# Reviewing minibinder designs against an ERCC4 domain-containing protein

The target, an ERCC4 domain-containing protein from Thermoproteaceae (possibly a single domain of it): MQVIVDSREYRSDVVRYIKEAGCQTIQRQLDVGDYIAGRFIIERKSANDFLSSIVDGRLFDQITRLKASGLKPLLIVEGDLWEAVEYRGVHPNAVLGAQISALRMGLSIIYTPSPERTGHAICIAARQSEREGGIRIPHVKGRSLREQQLALLTALPGVGVKTAEALLKKYGTPLNALNNYYNWPLSEKALAKIRRILGERYEEGGGGLTQYL

The starting design, a 92-residue minibinder: MFERLFDLMGLSESEREWITRFLEKVIDLAASGDEDLQRKGARRMIGIQYMMAIDFDDIDRVRAFLQIVSEVFSGNQEVLQEALDATEYYAQ

This is the structural model for those sequences.
């Protein structure tokens, strides 16, 4: 497994531990991030640096820059976060709130106690990304046009693969099939459910945060 | 200046005390007369948005927060506009 290491991180103890974990390292000058491992772009911060980045706003700018890479942003916070929180006197709820906000912005966060565990975590991320790409991810991006058309219709209640194929043969396109749903060979109960799904207004309040409060 | 926002967020007394002290430092930066320090203050003000987990689907919370931003940075229109733009971006 290969891990790309930013030139500024190349001499860190973490690089030695990445190699000890069984991954190869390649030094590159990165515009953003400390490591690239599989689909992850990884930032490493000590617990104290993490807290500083929250209170002076650097973390949130960095999340935006990491997202622009097109890779999955991952932050590794190294050390004892809550010891650092207590020492610095940052309100615990401000730290929790910042973490939740970072997650909502698309940042994944993991915590390690040491550079050794950080190095192993990076190597694990590289190995799991390769396995994930071979097992789970190609189905979404590798779907043929035919598979996508079938998946669209089979999402509807009462529509199995055989029915969806028949509808696509008859109407030519999913759009034309949907526009003719009232003629589909389904029970009145199934048609009534489909009518509601296709015809009722989207309820914005029901789909947002307030539906869980 | 901050009490309406704190009430809308349901903040505890200890949260209010910490955030008030933090905001006092932001106000000092905004009043410094130095644009670099004013921009540092603006970044920290936006950081409060994330630390407080302000939900921008709640228009009353958004208005209260934006009113504070406008009052604190009123002395430099360029910095104020940057802070307002950043607020909208991170609210999305």
């Amino acid at each position: 497994m290969q891990v790309i290491v930013d030139s500024r991180e190349y001499r860190s103890d973490v690089v030695r531990y990445i190699k000890e974990a069984g991954c190869q390292t390649i030094q590159r000058q990165l515009d953003v991030g400390d490591y690239i491992a599989g689909r992850f772009i990884i930032e490493r911060k000590s617990a104290n640096d993490f807290l500083s980045s929250i209170v002076d706003g650097r973390l949130f700018d960095q999340i935006t820059r990491l997202k622009a890479s097109g890779l999955k942003p991952l932050l590794i916070v190294e050390g004892d976060l809550w010891e650092a929180v207590e020492y610095r006197g940052v309100h615990p709820n401000a730290v929790l709130g910042a973490q939740i906000s970072a997650l909502r912005m698309g940042l994944s966060i993991i915590y390690t106690p040491s550079p050794e565990r950080t190095g192993h975590a990076i190597c694990i991320a590289a190995r799991q990304s390769e396995r994930e790409g071979g097992i789970r991810i190609p189905h979404v991006k590798g779907r043929s046009l035919r598979e996508q058309q079938l998946a669209l219709l089979t999402a509807l209640p009462g529509v199995g693969v055989k029915t969806a194929e028949a509808l696509l043969k008859k109407y030519g396109t999913p759009l034309n099939a949907l526009n003719n749903y009232y003629n589909w060979p389904l029970s009145e109960k199934a048609l009534a459910k489909i009518r509601r799904i296709l015809g009722e207004r989207y309820e914005e309040g029901g789909g947002g945060l307030t539906q869980y409060l | 200046m901050f009490e309406r926002l704190f009430d809308l967020m349901g903040l505890s007394e200890s949260e209010r005390e910490w955030i008030t002290r933090f905001l006092e430092k932001v106000i000092d930066l905004a009043a410094s007369g130095d644009e670099d320090l004013q921009r540092k203050g603006a970044r920290r003000m936006i950081g409060i948005q994330y630390m407080m987990a302000i939900d921008f689907d709640d228009i009353d919370r958004v208005r209260a927060f934006l009113q504070i931003v406008s009052e604190v940075f009123s002395g430099n229109q360029e910095v104020l506009q940057e802070a307002l733009d950043a607020t909208e971006y991170y609210a999305q």

The site is mostly helical and spans two stretches of the target. One mixes hydrophobic Ile54, Val55 and Phe60 with polar Asp56, Asp61 and Thr64. The other runs from a loop at Gly89 to His91 into a helix bearing Asn93, Ala94, Ser101 and Met105. The binder approaches with its second, third and fifth helices.

All structures and outcomes here are computational predictions, not measurements.

## Phe22 to Val

Changing Phe22 to Val appears inconsequential for predicted binding. On the binder's second helix, Phe22 rests against target Val55, while the shorter valine makes no lasting contact. New contacts elsewhere may compensate: binder Arg43 meets target Arg58, and binder Tyr90 hydrogen-bonds to target Thr64. The starting design remains the running best.

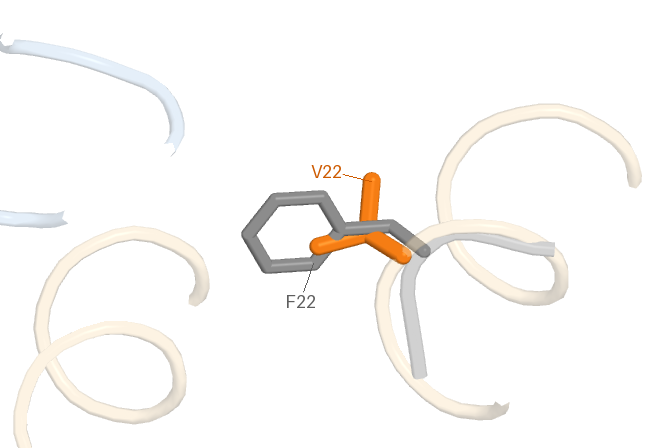
Phe22 to Val, with the old side chain gray and the new one orange; target residues, blue in close-ups, are too distant to appear here. These views use one predicted model apiece and draw its polar contacts as dashes; the description keeps to bonds found in a majority of the models.

## Arg44 to Pro

Following the change of Arg44 to Pro, the complex shows severely impaired predicted binding. Arg44, on the binder's third helix, lies against target Asp56, but the proline design cannot be reliably placed on the target. Proline lacks a backbone amide hydrogen and probably disrupts the helix. Arg44 stays.

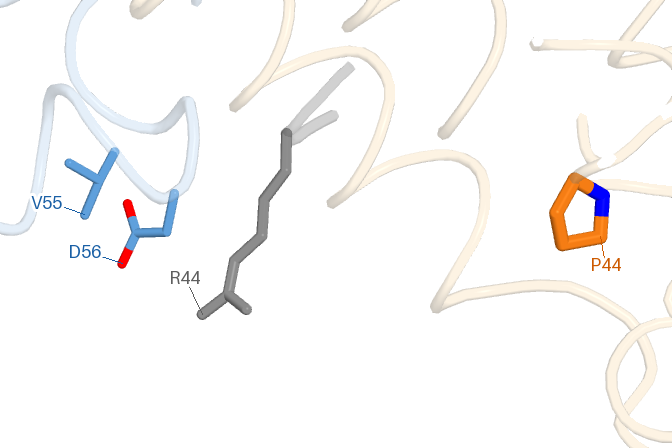
Arg44 to Pro, overlaid on the earlier pose beside target Val55 and Asp56.

## Arg44 to Trp

Predicted affinity with Arg44 changed to Trp is heavily compromised. No dependable binding arrangement emerges, so there are no new contacts to inspect. Tryptophan removes the positive charge beside target Asp56 and adds a rigid ring system that may not fit. The change is dropped.

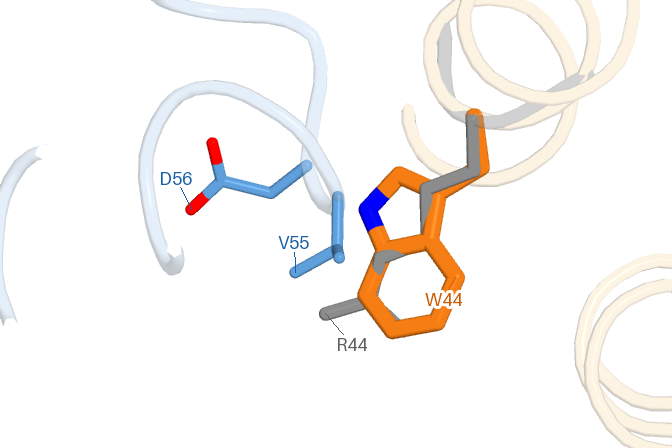
Arg44 to Trp, overlaid on the earlier pose beside target Val55 and Asp56.

## Tyr50 to Met

Changing Tyr50 to Met appears strongly beneficial to predicted binding. From the binder's third helix, tyrosine contacts target Phe60, Ser101 and Met105, with a backbone hydrogen bond to Ser101. Methionine keeps all of these, reaches target Leu59 and Ala102, and adds a backbone-to-backbone hydrogen bond with target Ala98.

Its slim, flexible side chain probably fits this largely hydrophobic patch better, letting the helix settle closer. Consistent with that, binder Ile46 now meets target Phe60, binder Ala53 meets target Gly97, and binder Ile54 forms a backbone hydrogen bond to target Arg104. This design becomes the running best.

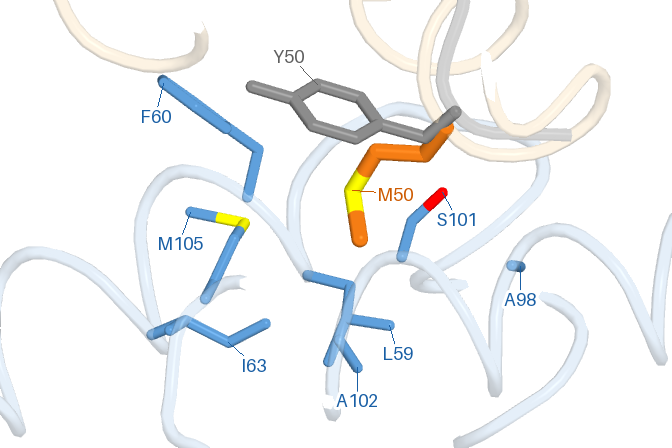
Tyr50 to Met among target Leu59, Phe60, Ala98, Ser101, Ala102 and Met105.

## Ala86 to Ser

Following the change of Ala86 to Ser, modelled binding is essentially unchanged. Alanine on the binder's fifth helix sits against target Phe60, which the more polar serine only grazes. A salt bridge from binder Arg44 to target Asp56 also disappears, with little apparent cost. Ala86 is retained.

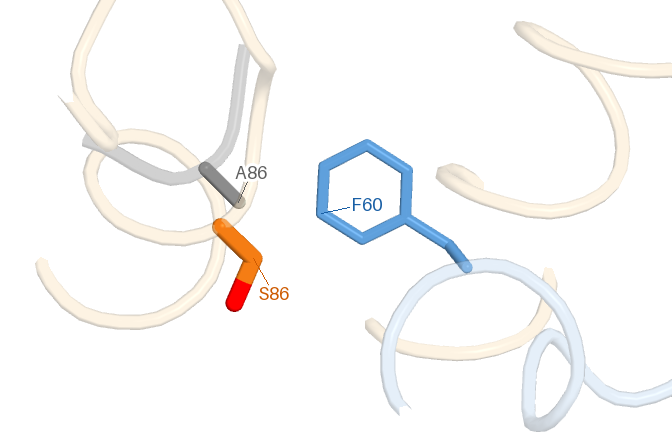
Ala86 to Ser beside target Phe60.

## Arg43 to Gly

Computed affinity with Arg43 changed to Gly is sharply reduced. This third-helix arginine only brushes target Asp56, Gly57 and Asp61, yet without it the binder has no convincing placement. Such light contacts do not explain so large a loss. The charge may matter near the two aspartates, or glycine may loosen the helix. Arg43 stays.

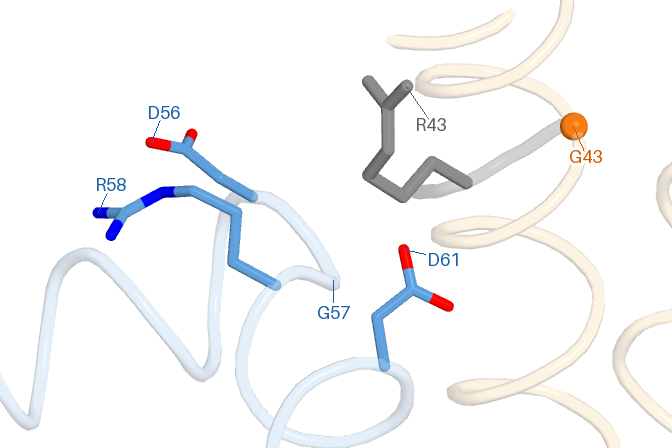
Arg43 to Gly, overlaid on the earlier pose near target Asp56, Gly57, Arg58 and Asp61.

## Phe56 to Pro

Changing Phe56 to Pro appears beneficial to modelled binding. In this binder loop, phenylalanine hardly reaches target Arg104, whereas proline rests against it. Binder Tyr90 also gains packing and a backbone hydrogen bond with that arginine.

In exchange, hydrogen bonds from binder Trp18 to target Gly89 and from binder Ile54 to target Arg104 are lost, as is the salt bridge from binder Arg44 to target Asp56. Proline may hold the loop in a shape that suits this edge of the site. It joins Met50 in the running best.

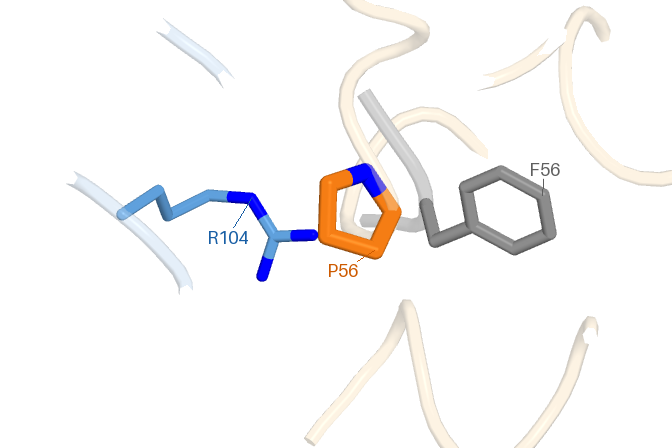
Phe56 to Pro beside target Arg104.

## Ile46 to Leu

Following the change of Ile46 to Leu, the complex shows impaired predicted binding. Both side chains reach from the binder's third helix to target Phe60. Binder Trp18 even regains its hydrogen bond to target Gly89, and binder Tyr90 meets target Phe60. The contacts leave the decline unexplained, though isoleucine's branching may fit the ring better. Ile46 is kept.

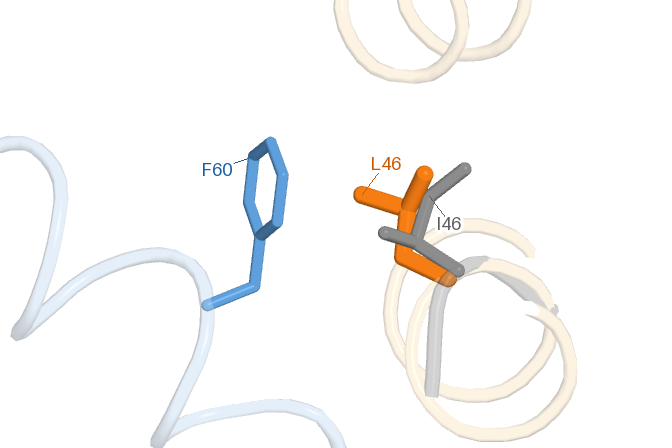
Ile46 to Leu beside target Phe60.

## Ala91 to Trp

Expected affinity with Ala91 changed to Trp is compromised. Near the end of the binder's fifth helix, alanine skims target Arg104, while tryptophan reaches target Leu209, outside the main site. Binder Met50 loses target Met105, and binder Tyr90 trades target Arg104 for Phe60. Although binder Arg43 gains target Asp56, the bulky ring seems to disturb more useful contacts. Ala91 stays.

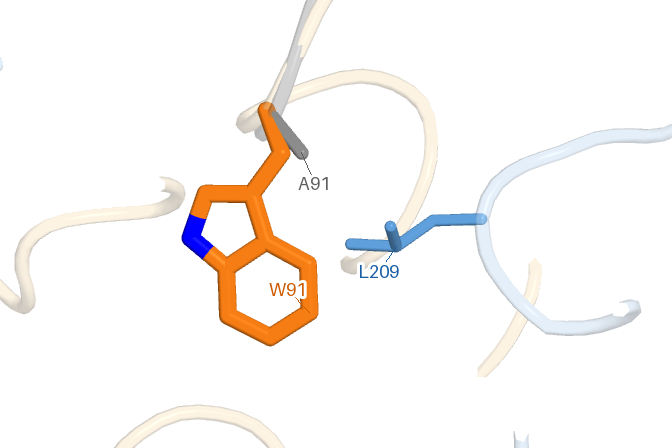
Ala91 to Trp beside target Leu209.

## Met50 to Gln

Changing Met50 to Gln appears highly detrimental to predicted binding. Glutamine keeps the backbone hydrogen bonds and the contact with target Phe60, but no longer packs against target Leu59, Ser101, Ala102 or Met105. Binder Arg43 also loses target Gly57 and a salt bridge to target Asp61, and binder Tyr89 loses target Met105. Contacts regained by binder Arg44 and Tyr90 do not make up the difference.

Glutamine is close to methionine in size, so its polar amide is the likely problem in this hydrophobic patch. Met50 remains.

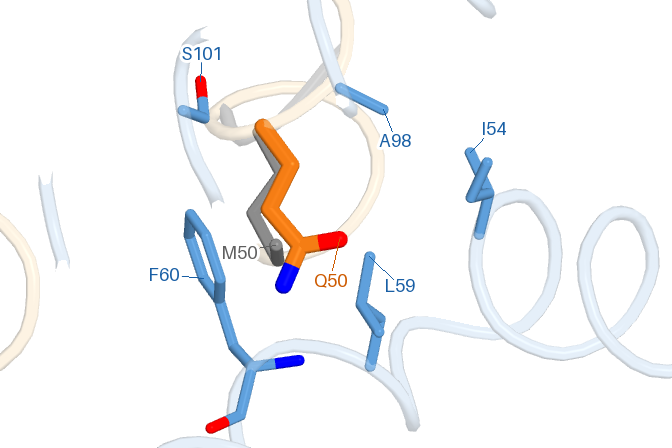
Met50 to Gln among target Ile54, Leu59, Phe60, Ala98 and Ser101.

## Trp18 to Leu

Following the change of Trp18 to Leu, computed binding is weaker. From the binder's second helix, tryptophan covers target Val90, His91 and Ala94. Leucine reaches only His91, and binder Glu15 stops packing against target Asn93. The broad ring probably bridges the target's loop and helix in a way leucine cannot. Trp18 is retained.

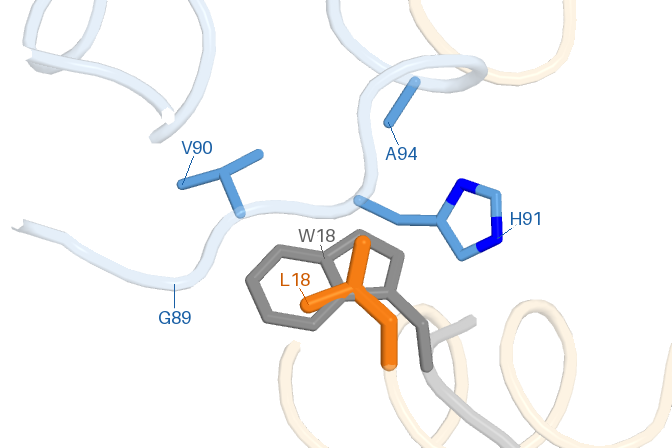
Trp18 to Leu near target Gly89, Val90, His91 and Ala94.

## Arg44 to Gly

Predicted affinity with Arg44 changed to Gly is reduced. Glycine gives up the contact with target Asp56 and scarcely reaches target Val55, while binder Arg43 loses target Gly57. The penalty is milder than with proline or tryptophan, though those start from a different running best. Together they suggest that arginine's contact is useful and that distortion or bulk adds a further cost. Arg44 stays.

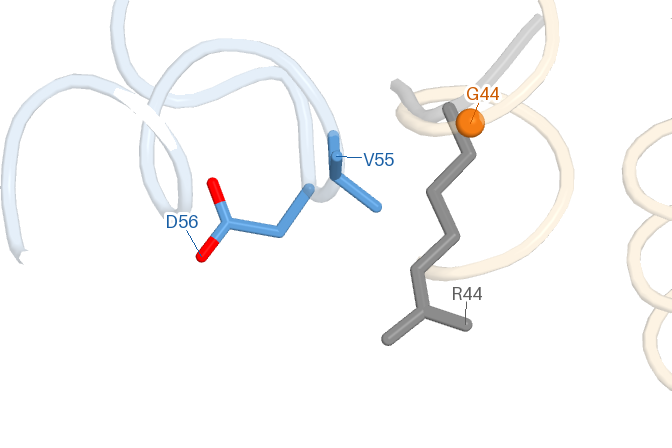
Arg44 to Gly beside target Val55 and Asp56.

## Ser14 to Tyr

Changing Ser14 to Tyr appears to make little difference to predicted binding. On the binder's second helix, tyrosine preserves serine's hydrogen bond to target His91 and adds packing there. Binder Glu15 loses its hold on target Asn93, binder Trp18 shifts from target Val90 to Asn93, and binder Arg43 gains target Asp56 and Arg58. The gains and losses plausibly cancel, and Ser14 is kept.

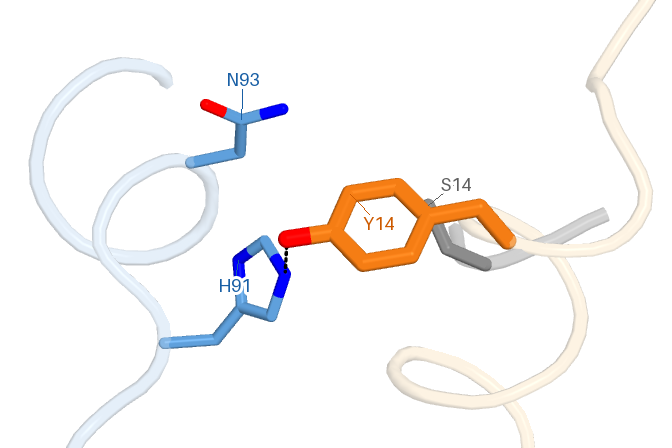
Ser14 to Tyr beside target His91 and Asn93.

## Ala53 to Gln

Following the change of Ala53 to Gln, the complex shows greatly impaired modelled binding. Alanine in this binder loop lies against target Gly97. Glutamine keeps that contact and adds target Ile100, and binder Trp18 recovers its bond to target Gly89.

However, binder Met50 loses its backbone bond with target Ala98 and its contact with target Met105, and binder Tyr89 leaves target Thr64. Glycine permits a very close approach, so the longer side chain probably wedges the surfaces apart. Ala53 remains.

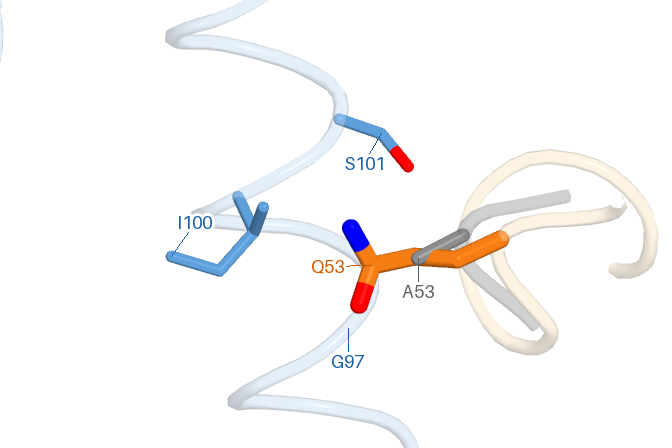
Ala53 to Gln near target Gly97, Ile100 and Ser101.

## Phe22 to Leu

Predicted affinity with Phe22 changed to Leu is improved. Leucine only grazes target Val55, where phenylalanine makes steady contact, but binder Arg43 now settles against target Asp56 and Arg58. A somewhat smaller side chain may ease that approach. Valine, neutral in the starting design, may remove too much bulk to give a net benefit, though the contacts do not settle this. Leu22 is carried forward.

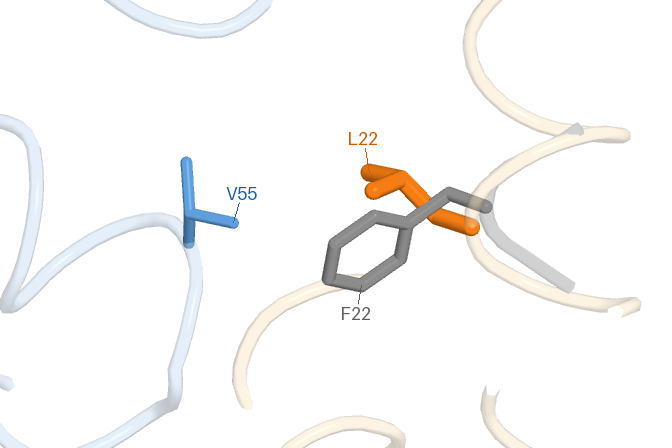
Phe22 to Leu beside target Val55.

## Phe22 to Leu, Tyr50 to Met and Phe56 to Pro together

The best design overall carries these three changes. Its interface is confidently modelled, and its predicted binding is far better than that of the start.

Its sequence: MFERLFDLMGLSESEREWITRLLEKVIDLAASGDEDLQRKGARRMIGIQMMMAIDPDDIDRVRAFLQIVSEVFSGNQEVLQEALDATEYYAQ

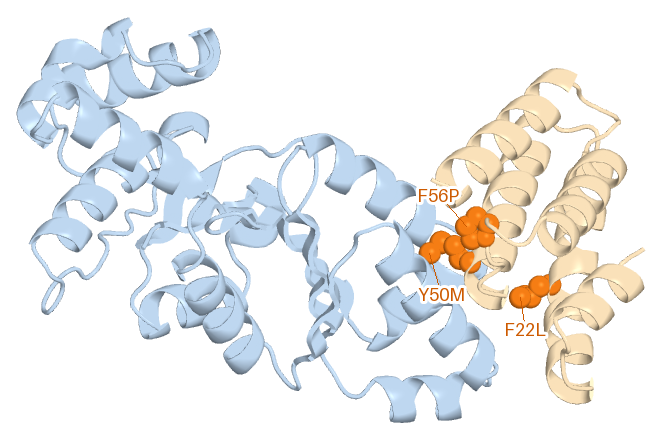
The final complex, with the target pale blue, the binder pale orange and the changed side chains Leu22, Met50 and Pro56 as orange spheres.

## What this target wants from a binder

The predictions favor a flexible hydrophobic side chain at binder position 50, where methionine fits among target Leu59, Phe60, Ala102 and Met105 and far outperforms tyrosine or glutamine. Binder Ile46, Ala86 and Tyr89 complete the packing around target Phe60, with isoleucine preferred to leucine at 46. In the nearby binder loop, they favor small Ala53 against target Gly97 and Pro56 against target Arg104.

Around this core, the predictions favor arginines at binder positions 43 and 44, facing the target's acidic Asp56 and Asp61, and the broad ring of binder Trp18 across target Val90, His91 and Ala94. Leucine suits binder position 22, while 14 tolerates tyrosine and 86 tolerates serine.

On the binder, they argue against a polar amide at 50, extra bulk at 53 or 91, a smaller side chain at 18, glycine at 43 or 44, and proline or tryptophan at 44. An added contact at the rim is not expected to help if it loosens the packing of Met50.